# Mutating a nanobody against a phage connector protein

The target was the phage gp6-like head-tail connector protein from *Endozoicomonas montiporae*.

Target sequence: MQFLTLDQIKQQLRIELDNTDEDSYLELIGSAAESAVESYLNRSLYADEVPDDDSTGLVIKNHIQMAMLLIVTDFHENRCDTAEQTERTVPPLAERLLSAHRIINL

Starting nanobody, numbered sequentially: QVQLVESGGGLVQAGGSLRLSCAASGRTSDIIVMGWFRQAPGKERDIVAAIDLKYDRTYYADSVKGRFTISRDNAKNTVYLQMNSLKPEDTAVYYCNAISLDRLSFRLTNSWGQGTQVTVSS

The predicted pose of the binder on its target:
Amino acid sequence: MQFLTLDQIKQQLRIELDNTDEDSYLELIGSAAESAVESYLNRSLYADEVPDDDSTGLVIKNHIQMAMLLIVTDFHENRCDTAEQTERTVPPLAERLLSAHRIINL
Amino acid sequence: QVQLVESGGGLVQAGGSLRLSCAASGRTSDIIVMGWFRQAPGKERDIVAAIDLKYDRTYYADSVKGRFTISRDNAKNTVYLQMNSLKPEDTAVYYCNAISLDRLSFRLTNSWGQGTQVTVSS
């Protein structure tokens, strides 16, 4: 994970911080949520500053991290349902937090 | 939609090796994560290994670290699980999993294969 921490994810999911039973899975779904957000925005995210050679980069903000955590919750709640190859909308609040920052290529 | 087909399961002696394959078809460009889960009789389905297709970051359950390796072949849309030093407790049905994102609609799809049996005899 580049932006989220395991502690942030455990707090979001209400998992005790010293419970390490799922750490590998939480790192996976955290990384997946980061990738999903960057793909939706069509921009690279940066922790501190955007490099001069990236004209569409974005410094991460707290509300973008909040959107990532909402997507992690969605992955965690839906991880084991073998009967569902269903499309589902990302939590609407997560999309609302991101939409103003999105770059759409034609 | 994404379809997943596993292969490579079977019966093996303890200490042996198997290589599982998962071939993805359909809208494979939407896939952001692929992985392997397993389910032993009477147990919940647990993660084994996964790979983030954007960054090639790999994740392993503690019980398989150092013994199992996840990899992919970009040209074939295929993910592999190399399983070495197999133990009887590795006996389970192994499932391929993919998480896909439609970037236009911001919709997620969670796809599973049919499973392949791995049996490790002592």

All structures and outcomes here were computed, and none was measured in the lab.

## 1. F106K/N110D

In the binder's CDR3, F106 rested against target Y40, V90, E95 and L98, while N110 only grazed the target. Predicted binding was much weaker than for the starting template. The mutant could not be placed reliably, leaving the cause unclear.

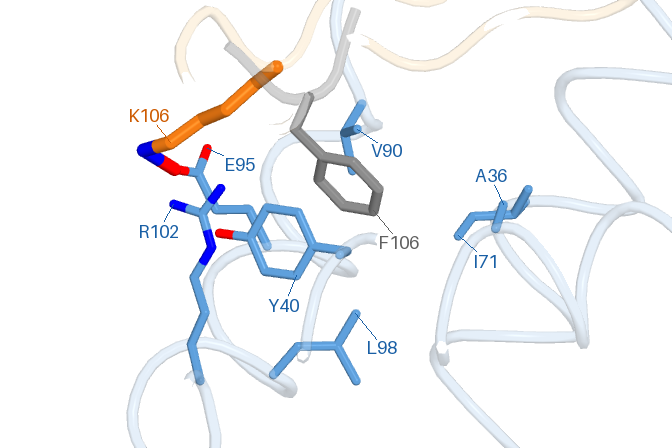
F106K near target Y40, V90 and E95, with the old side chain gray, the new one orange and target residues blue. Here and below, any dashes link polar atoms that lie close in one sampled model; the text goes by what most predictions agree on, which may be fewer bonds.

## 2. F106Y/R107S

This mutant added a hydroxyl to the binder's F106 and replaced R107, which formed a salt bridge with target E87. It came out behind in the prediction. No dependable pose emerged, but serine cannot form that bridge, a plausible cost.

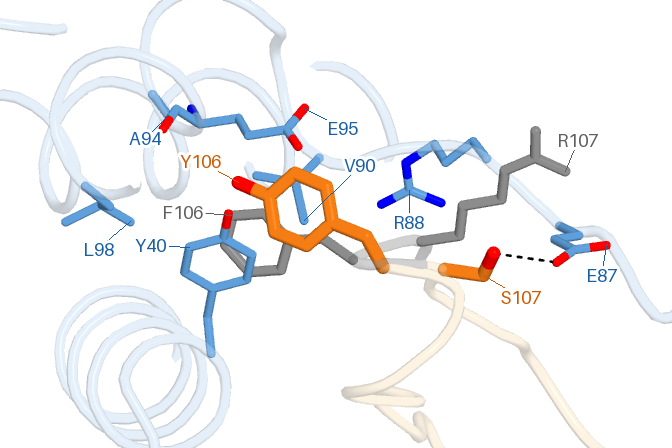
F106Y/R107S beside target Y40, E87 and V90.

## 3. V33A/L108M

The binder's V33, in CDR1, touched target L28 and A32; its L108, in CDR3, lay against target F75, R88 and V90. Predicted binding was reduced. A33 made no stable contact, and M108 kept its backbone hydrogen bond to R88 but stopped packing there. A looser fit at either site may be responsible.

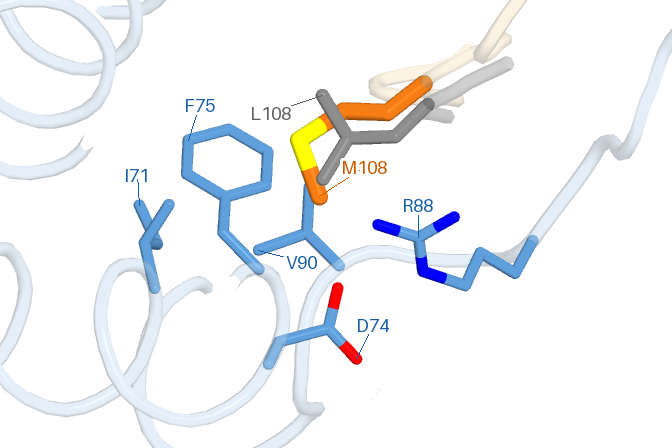
L108M among target F75, R88 and V90.

## 4. Y55R/F106Y

Here F106Y accompanied a change to the binder's Y55, a CDR2 residue hydrogen-bonded to target E38. The pair was expected to hurt. R55 formed salt bridges with target E34 and E38, but binder K54 lost its own to E38. Y106 traded target L98 for R102. The new contacts apparently did not repay those displaced.

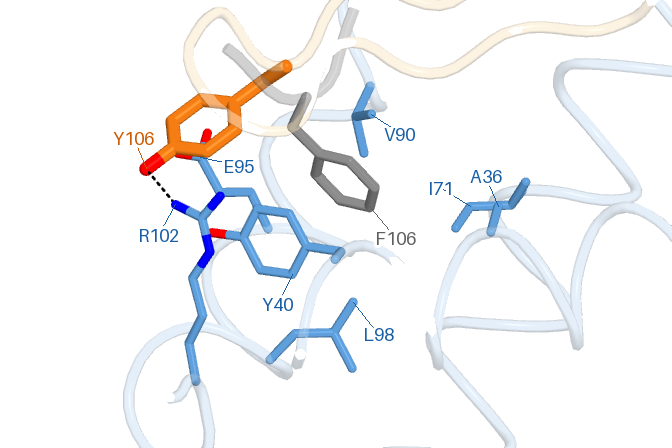
F106Y near target Y40, L98 and R102.

## 5. F106M/N110S

Methionine replaced the binder's ring beside target Y40 and V90, and serine shortened the lightly engaged N110. This was expected to be a weaker binder. Its placement was too uncertain for contacts to explain why.

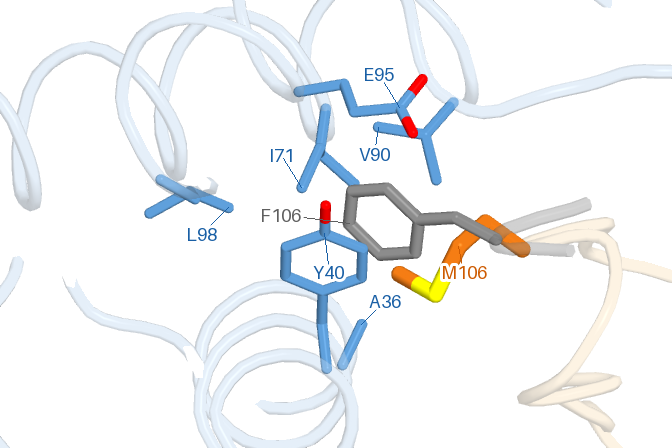
F106M beside target Y40, V90 and L98.

## 6. R103Y/L108N

In the binder's CDR3, R103 leaned on target S39 and L108 covered target F75 and V90. Predicted binding was weaker, with no trustworthy pose. Polar asparagine probably suits that hydrophobic patch poorly, though R103Y may also have contributed.

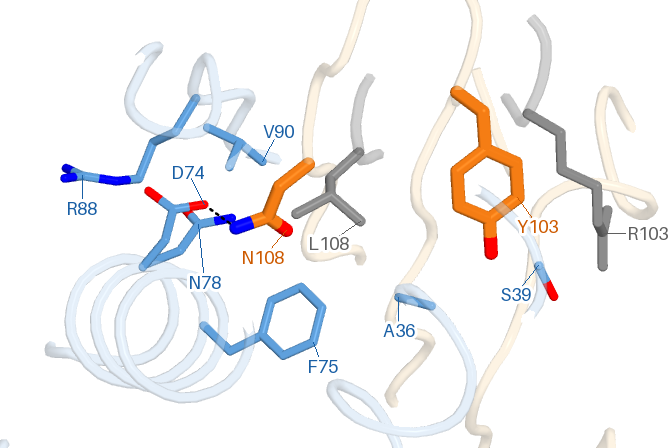
R103Y/L108N with target S39, F75 and V90.

## 7. I32F/F106L

The binder's I32, in CDR1, brushed target A32 and A36. It gained a ring while position 106, beside target Y40, lost one. The mutant fell behind in the prediction and had no reliable pose to reveal the cause.

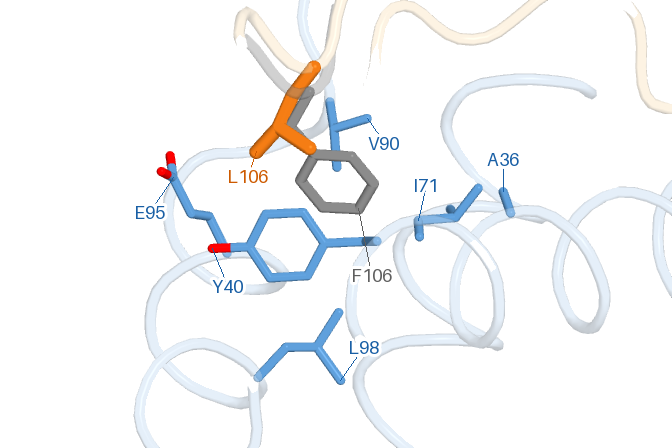
F106L near target Y40, V90 and L98.

## 8. R57K/L104G

Both binder residues were peripheral: R57 in CDR2 skimmed target M1, Q2 and S31, and L104 in CDR3 skimmed target R102. Predicted binding improved, and this mutant became the template. K57 formed a salt bridge with target E27, and binder D52 gained a hydrogen bond to the backbone of target A32. These may have helped, as might glycine's flexibility.

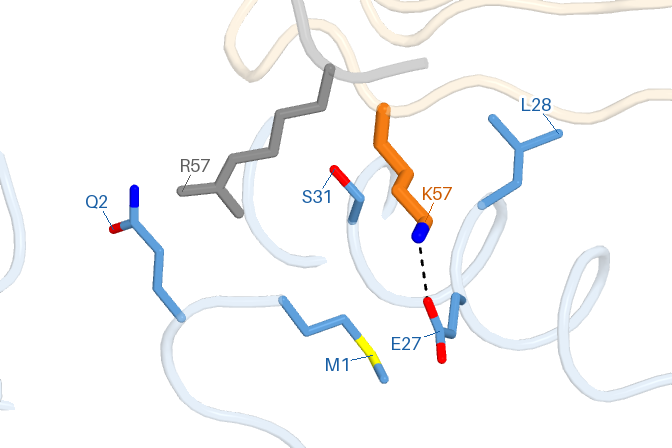
R57K beside target E27 and S31.

## 9. K54R/R107W

The binder's K54 and R107 made salt bridges with target E38 and E87, respectively. Replacing them reduced predicted binding. R54 lost its bridge despite keeping the charge, and W107 hardly reached the target. The missing charge pairs were the likely cost.

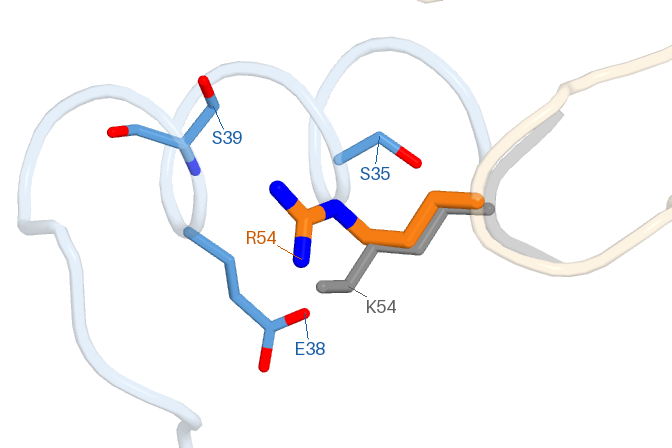
K54R near target S35, E38 and S39.

## 10. L101Y/R107P

In the binder's CDR3, L101 nestled against target A36 and Y40, and R107 paired with target E87. The mutant came out far behind in the prediction. Y101 left A36 and hydrogen-bonded to target R102, while P107 touched target V90 and had no salt bridge. CDR2 also lost contacts, suggesting that the disturbance spread.

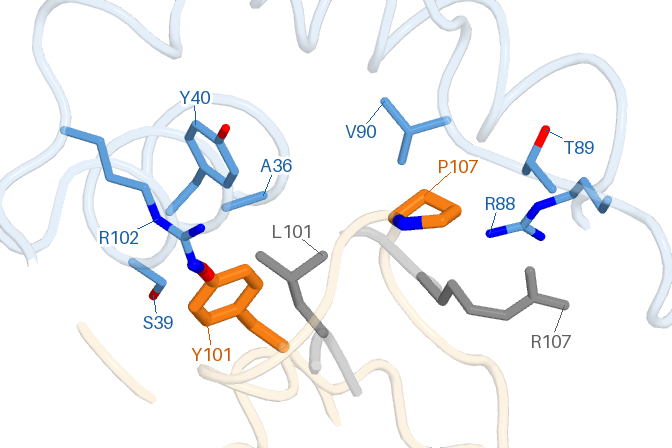
L101Y/R107P with target A36, Y40, V90 and R102.

## 11. I51V/N110D

The binder's I51, in CDR2, scarcely met target L28, and N110 shared a backbone hydrogen bond with target T86. Predicted binding was essentially unchanged, so the template stayed. D110 added another hydrogen bond to T86 and a salt bridge with target R88. The cost of pulling charges away from water may have offset these gains.

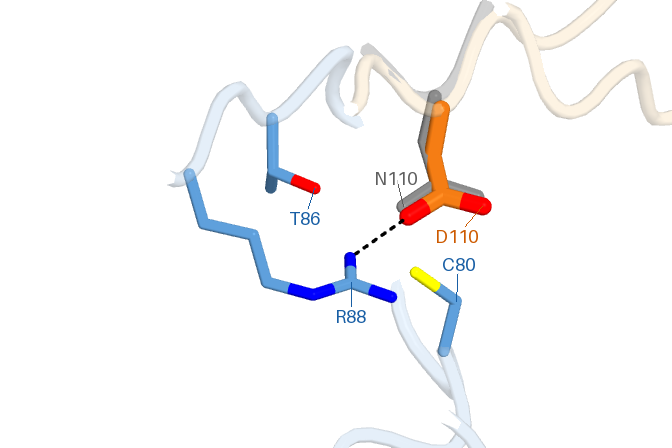
N110D beside target T86 and R88.

## 12. V33T/R103P

The binder's V33 touched target A32, while R103 touched target S39 and hydrogen-bonded through its backbone to target R102. Predicted binding was stronger, and both mutations were carried forward. T33 reached target L28 as well as A32, P103 kept the backbone bond, and binder F37 met target Y25, although K57 lost its salt bridge. Proline may have steadied CDR3, but its effect cannot be separated from threonine's.

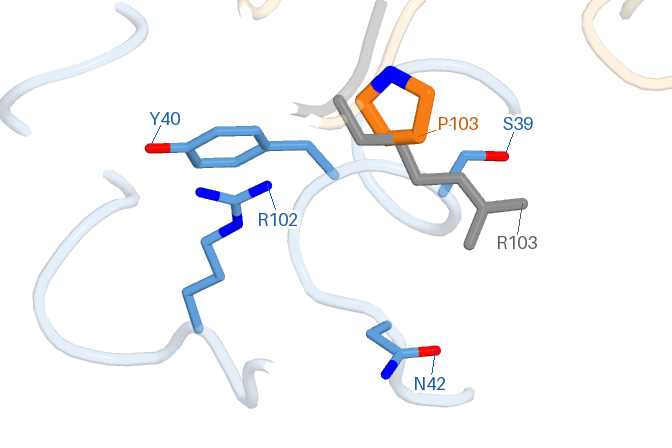
R103P near target S39 and R102.

## 13. I32P/Y55H

The binder's I32 now lay along target A32, S35 and A36, and Y55 contacted target Q2, E34, S35 and E38. The mutations were expected to hurt. P32 retained only S35, and H55 only Q2, losing the hydrogen bond to E38. Thinner coverage of this target helix was the likely reason.

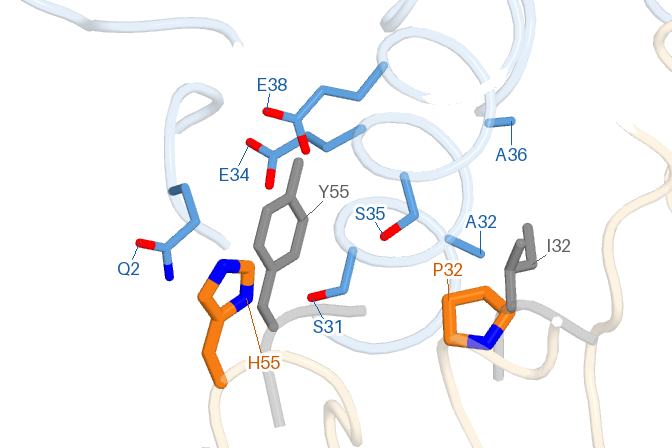
I32P/Y55H with target Q2, S35 and E38.

## 14. I32L/F106R

Leucine replaced the binder's I32 on that same helix, and arginine replaced F106 against target Y40, V90, E95 and L98. The mutant came out ahead in the prediction and became the template. L32 held target S35 and A36. R106 kept the Y40 packing and a backbone bond to V90, adding a salt bridge with E95. Arginine plausibly suits a site with both a ring and an acid, though L32 may share the credit.

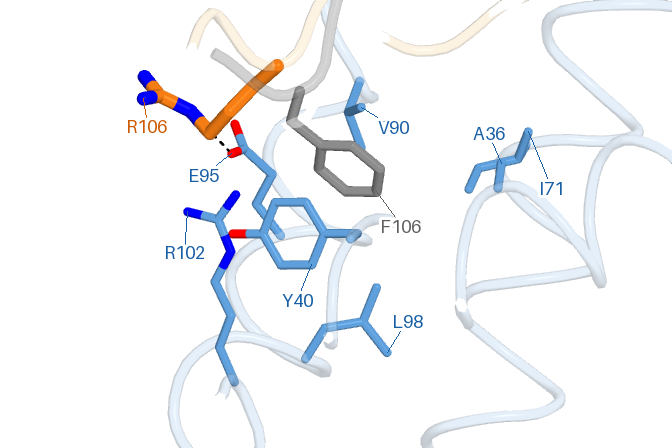
F106R among target Y40, V90 and E95.

## 15. Y55N/R106Y

The binder's Y55 hydrogen-bonded to target E38, and R106 paired with target E95. Predicted binding was weaker after the swap. The pose shifted, N55 had no lasting contact, and Y106 met target S39, Y40 and R102 without the salt bridge or the backbone bond to target V90. Losing anchors in both loops probably mattered.

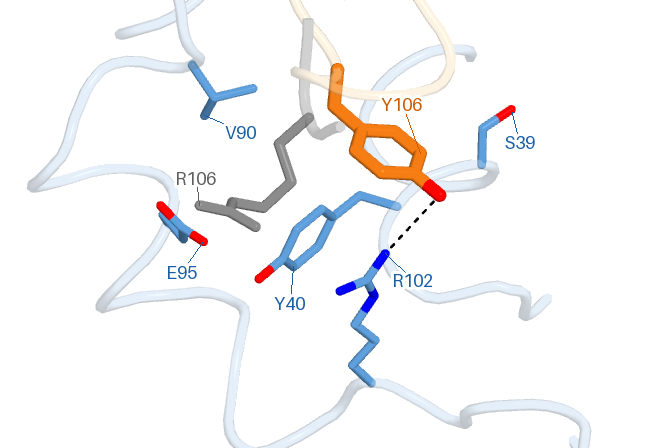
R106Y near target Y40, E95 and R102.

## 16. Y59M/L108R

The binder's Y59, in CDR2, touched target E27 and S31 and hydrogen-bonded to the backbone of target M1; L108 covered target F75 and V90. Predicted binding was greatly reduced. M59 lost the hydrogen bond. R108 formed a salt bridge with target D74 but sat close to target R88, so repulsion may have contributed.

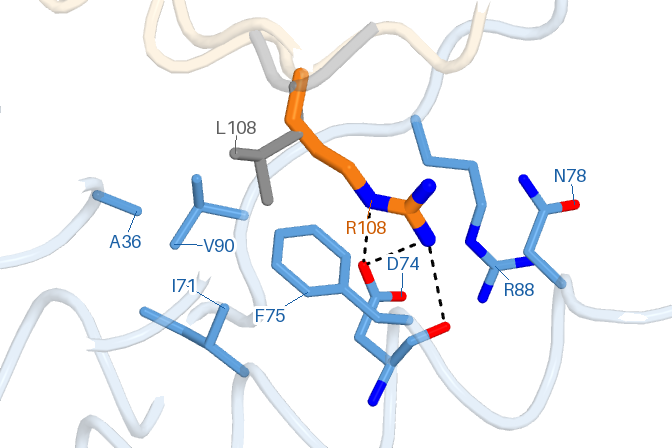
L108R among target D74, F75 and R88.

## 17. L32N/A50I

The binder's L32 rested on target S35 and A36, and A50, in CDR2, on target L28. This was expected to be a far weaker binder. Without a reliable pose, lost hydrophobic contact at 32 and crowding at 50 remain guesses.

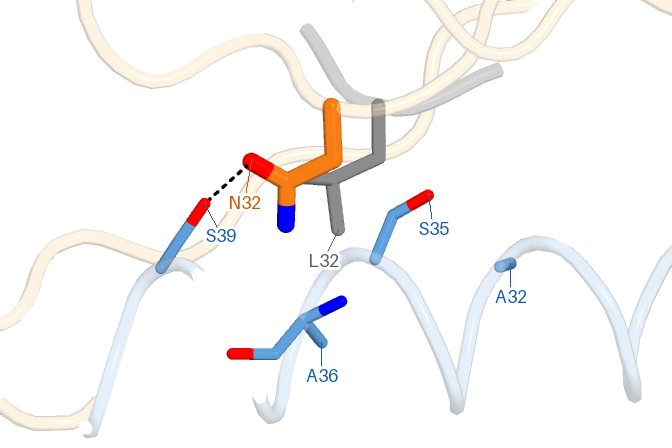
L32N beside target S35 and A36.

## What the predictions favor

The best design was mutant 14, carrying I32L/V33T/R57K/R103P/L104G/F106R. Its interface was modelled with confidence, and its predicted binding was much stronger than the starting nanobody's.

Final sequence: QVQLVESGGGLVQAGGSLRLSCAASGRTSDILTMGWFRQAPGKERDIVAAIDLKYDKTYYADSVKGRFTISRDNAKNTVYLQMNSLKPEDTAVYYCNAISLDPGSRRLTNSWGQGTQVTVSS

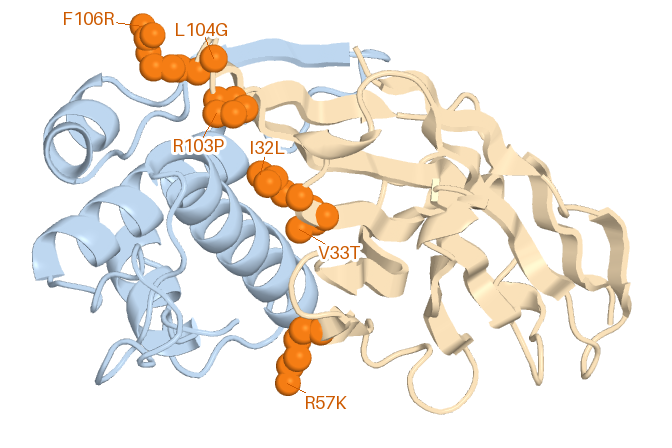
The final complex, with the target pale blue, the binder pale orange and side chains that differ from the start as orange spheres.

Because the mutations came in pairs, preferences at single positions are inferences. The predictions favor a CDR3 whose backbone runs along the target's strand, with binder R106, L108, N110 and the adjoining framework W112 bonded to target V90, R88, T86 and E84. They also favor hydrophobic side chains at binder positions 32, 99, 101 and 108, covering target A32, A36, Y40 and F75. Near target L28, the binder's compact T33 and A50 appear to fit, with framework F37 and I47 extending the contact to target Y25.

Around that packing, the predictions favor pairing the target's acids: binder K54 and Y55 with E38, R106 with E95, and R107 with E87. Binder Y59 is worth retaining, and proline and glycine appear welcome at 103 and 104.

They argue against polar or charged residues at binder position 108, smaller replacements for Y55, and giving up R107. A new salt bridge alone did not ensure stronger predicted binding, particularly when it displaced another or brought like charges together.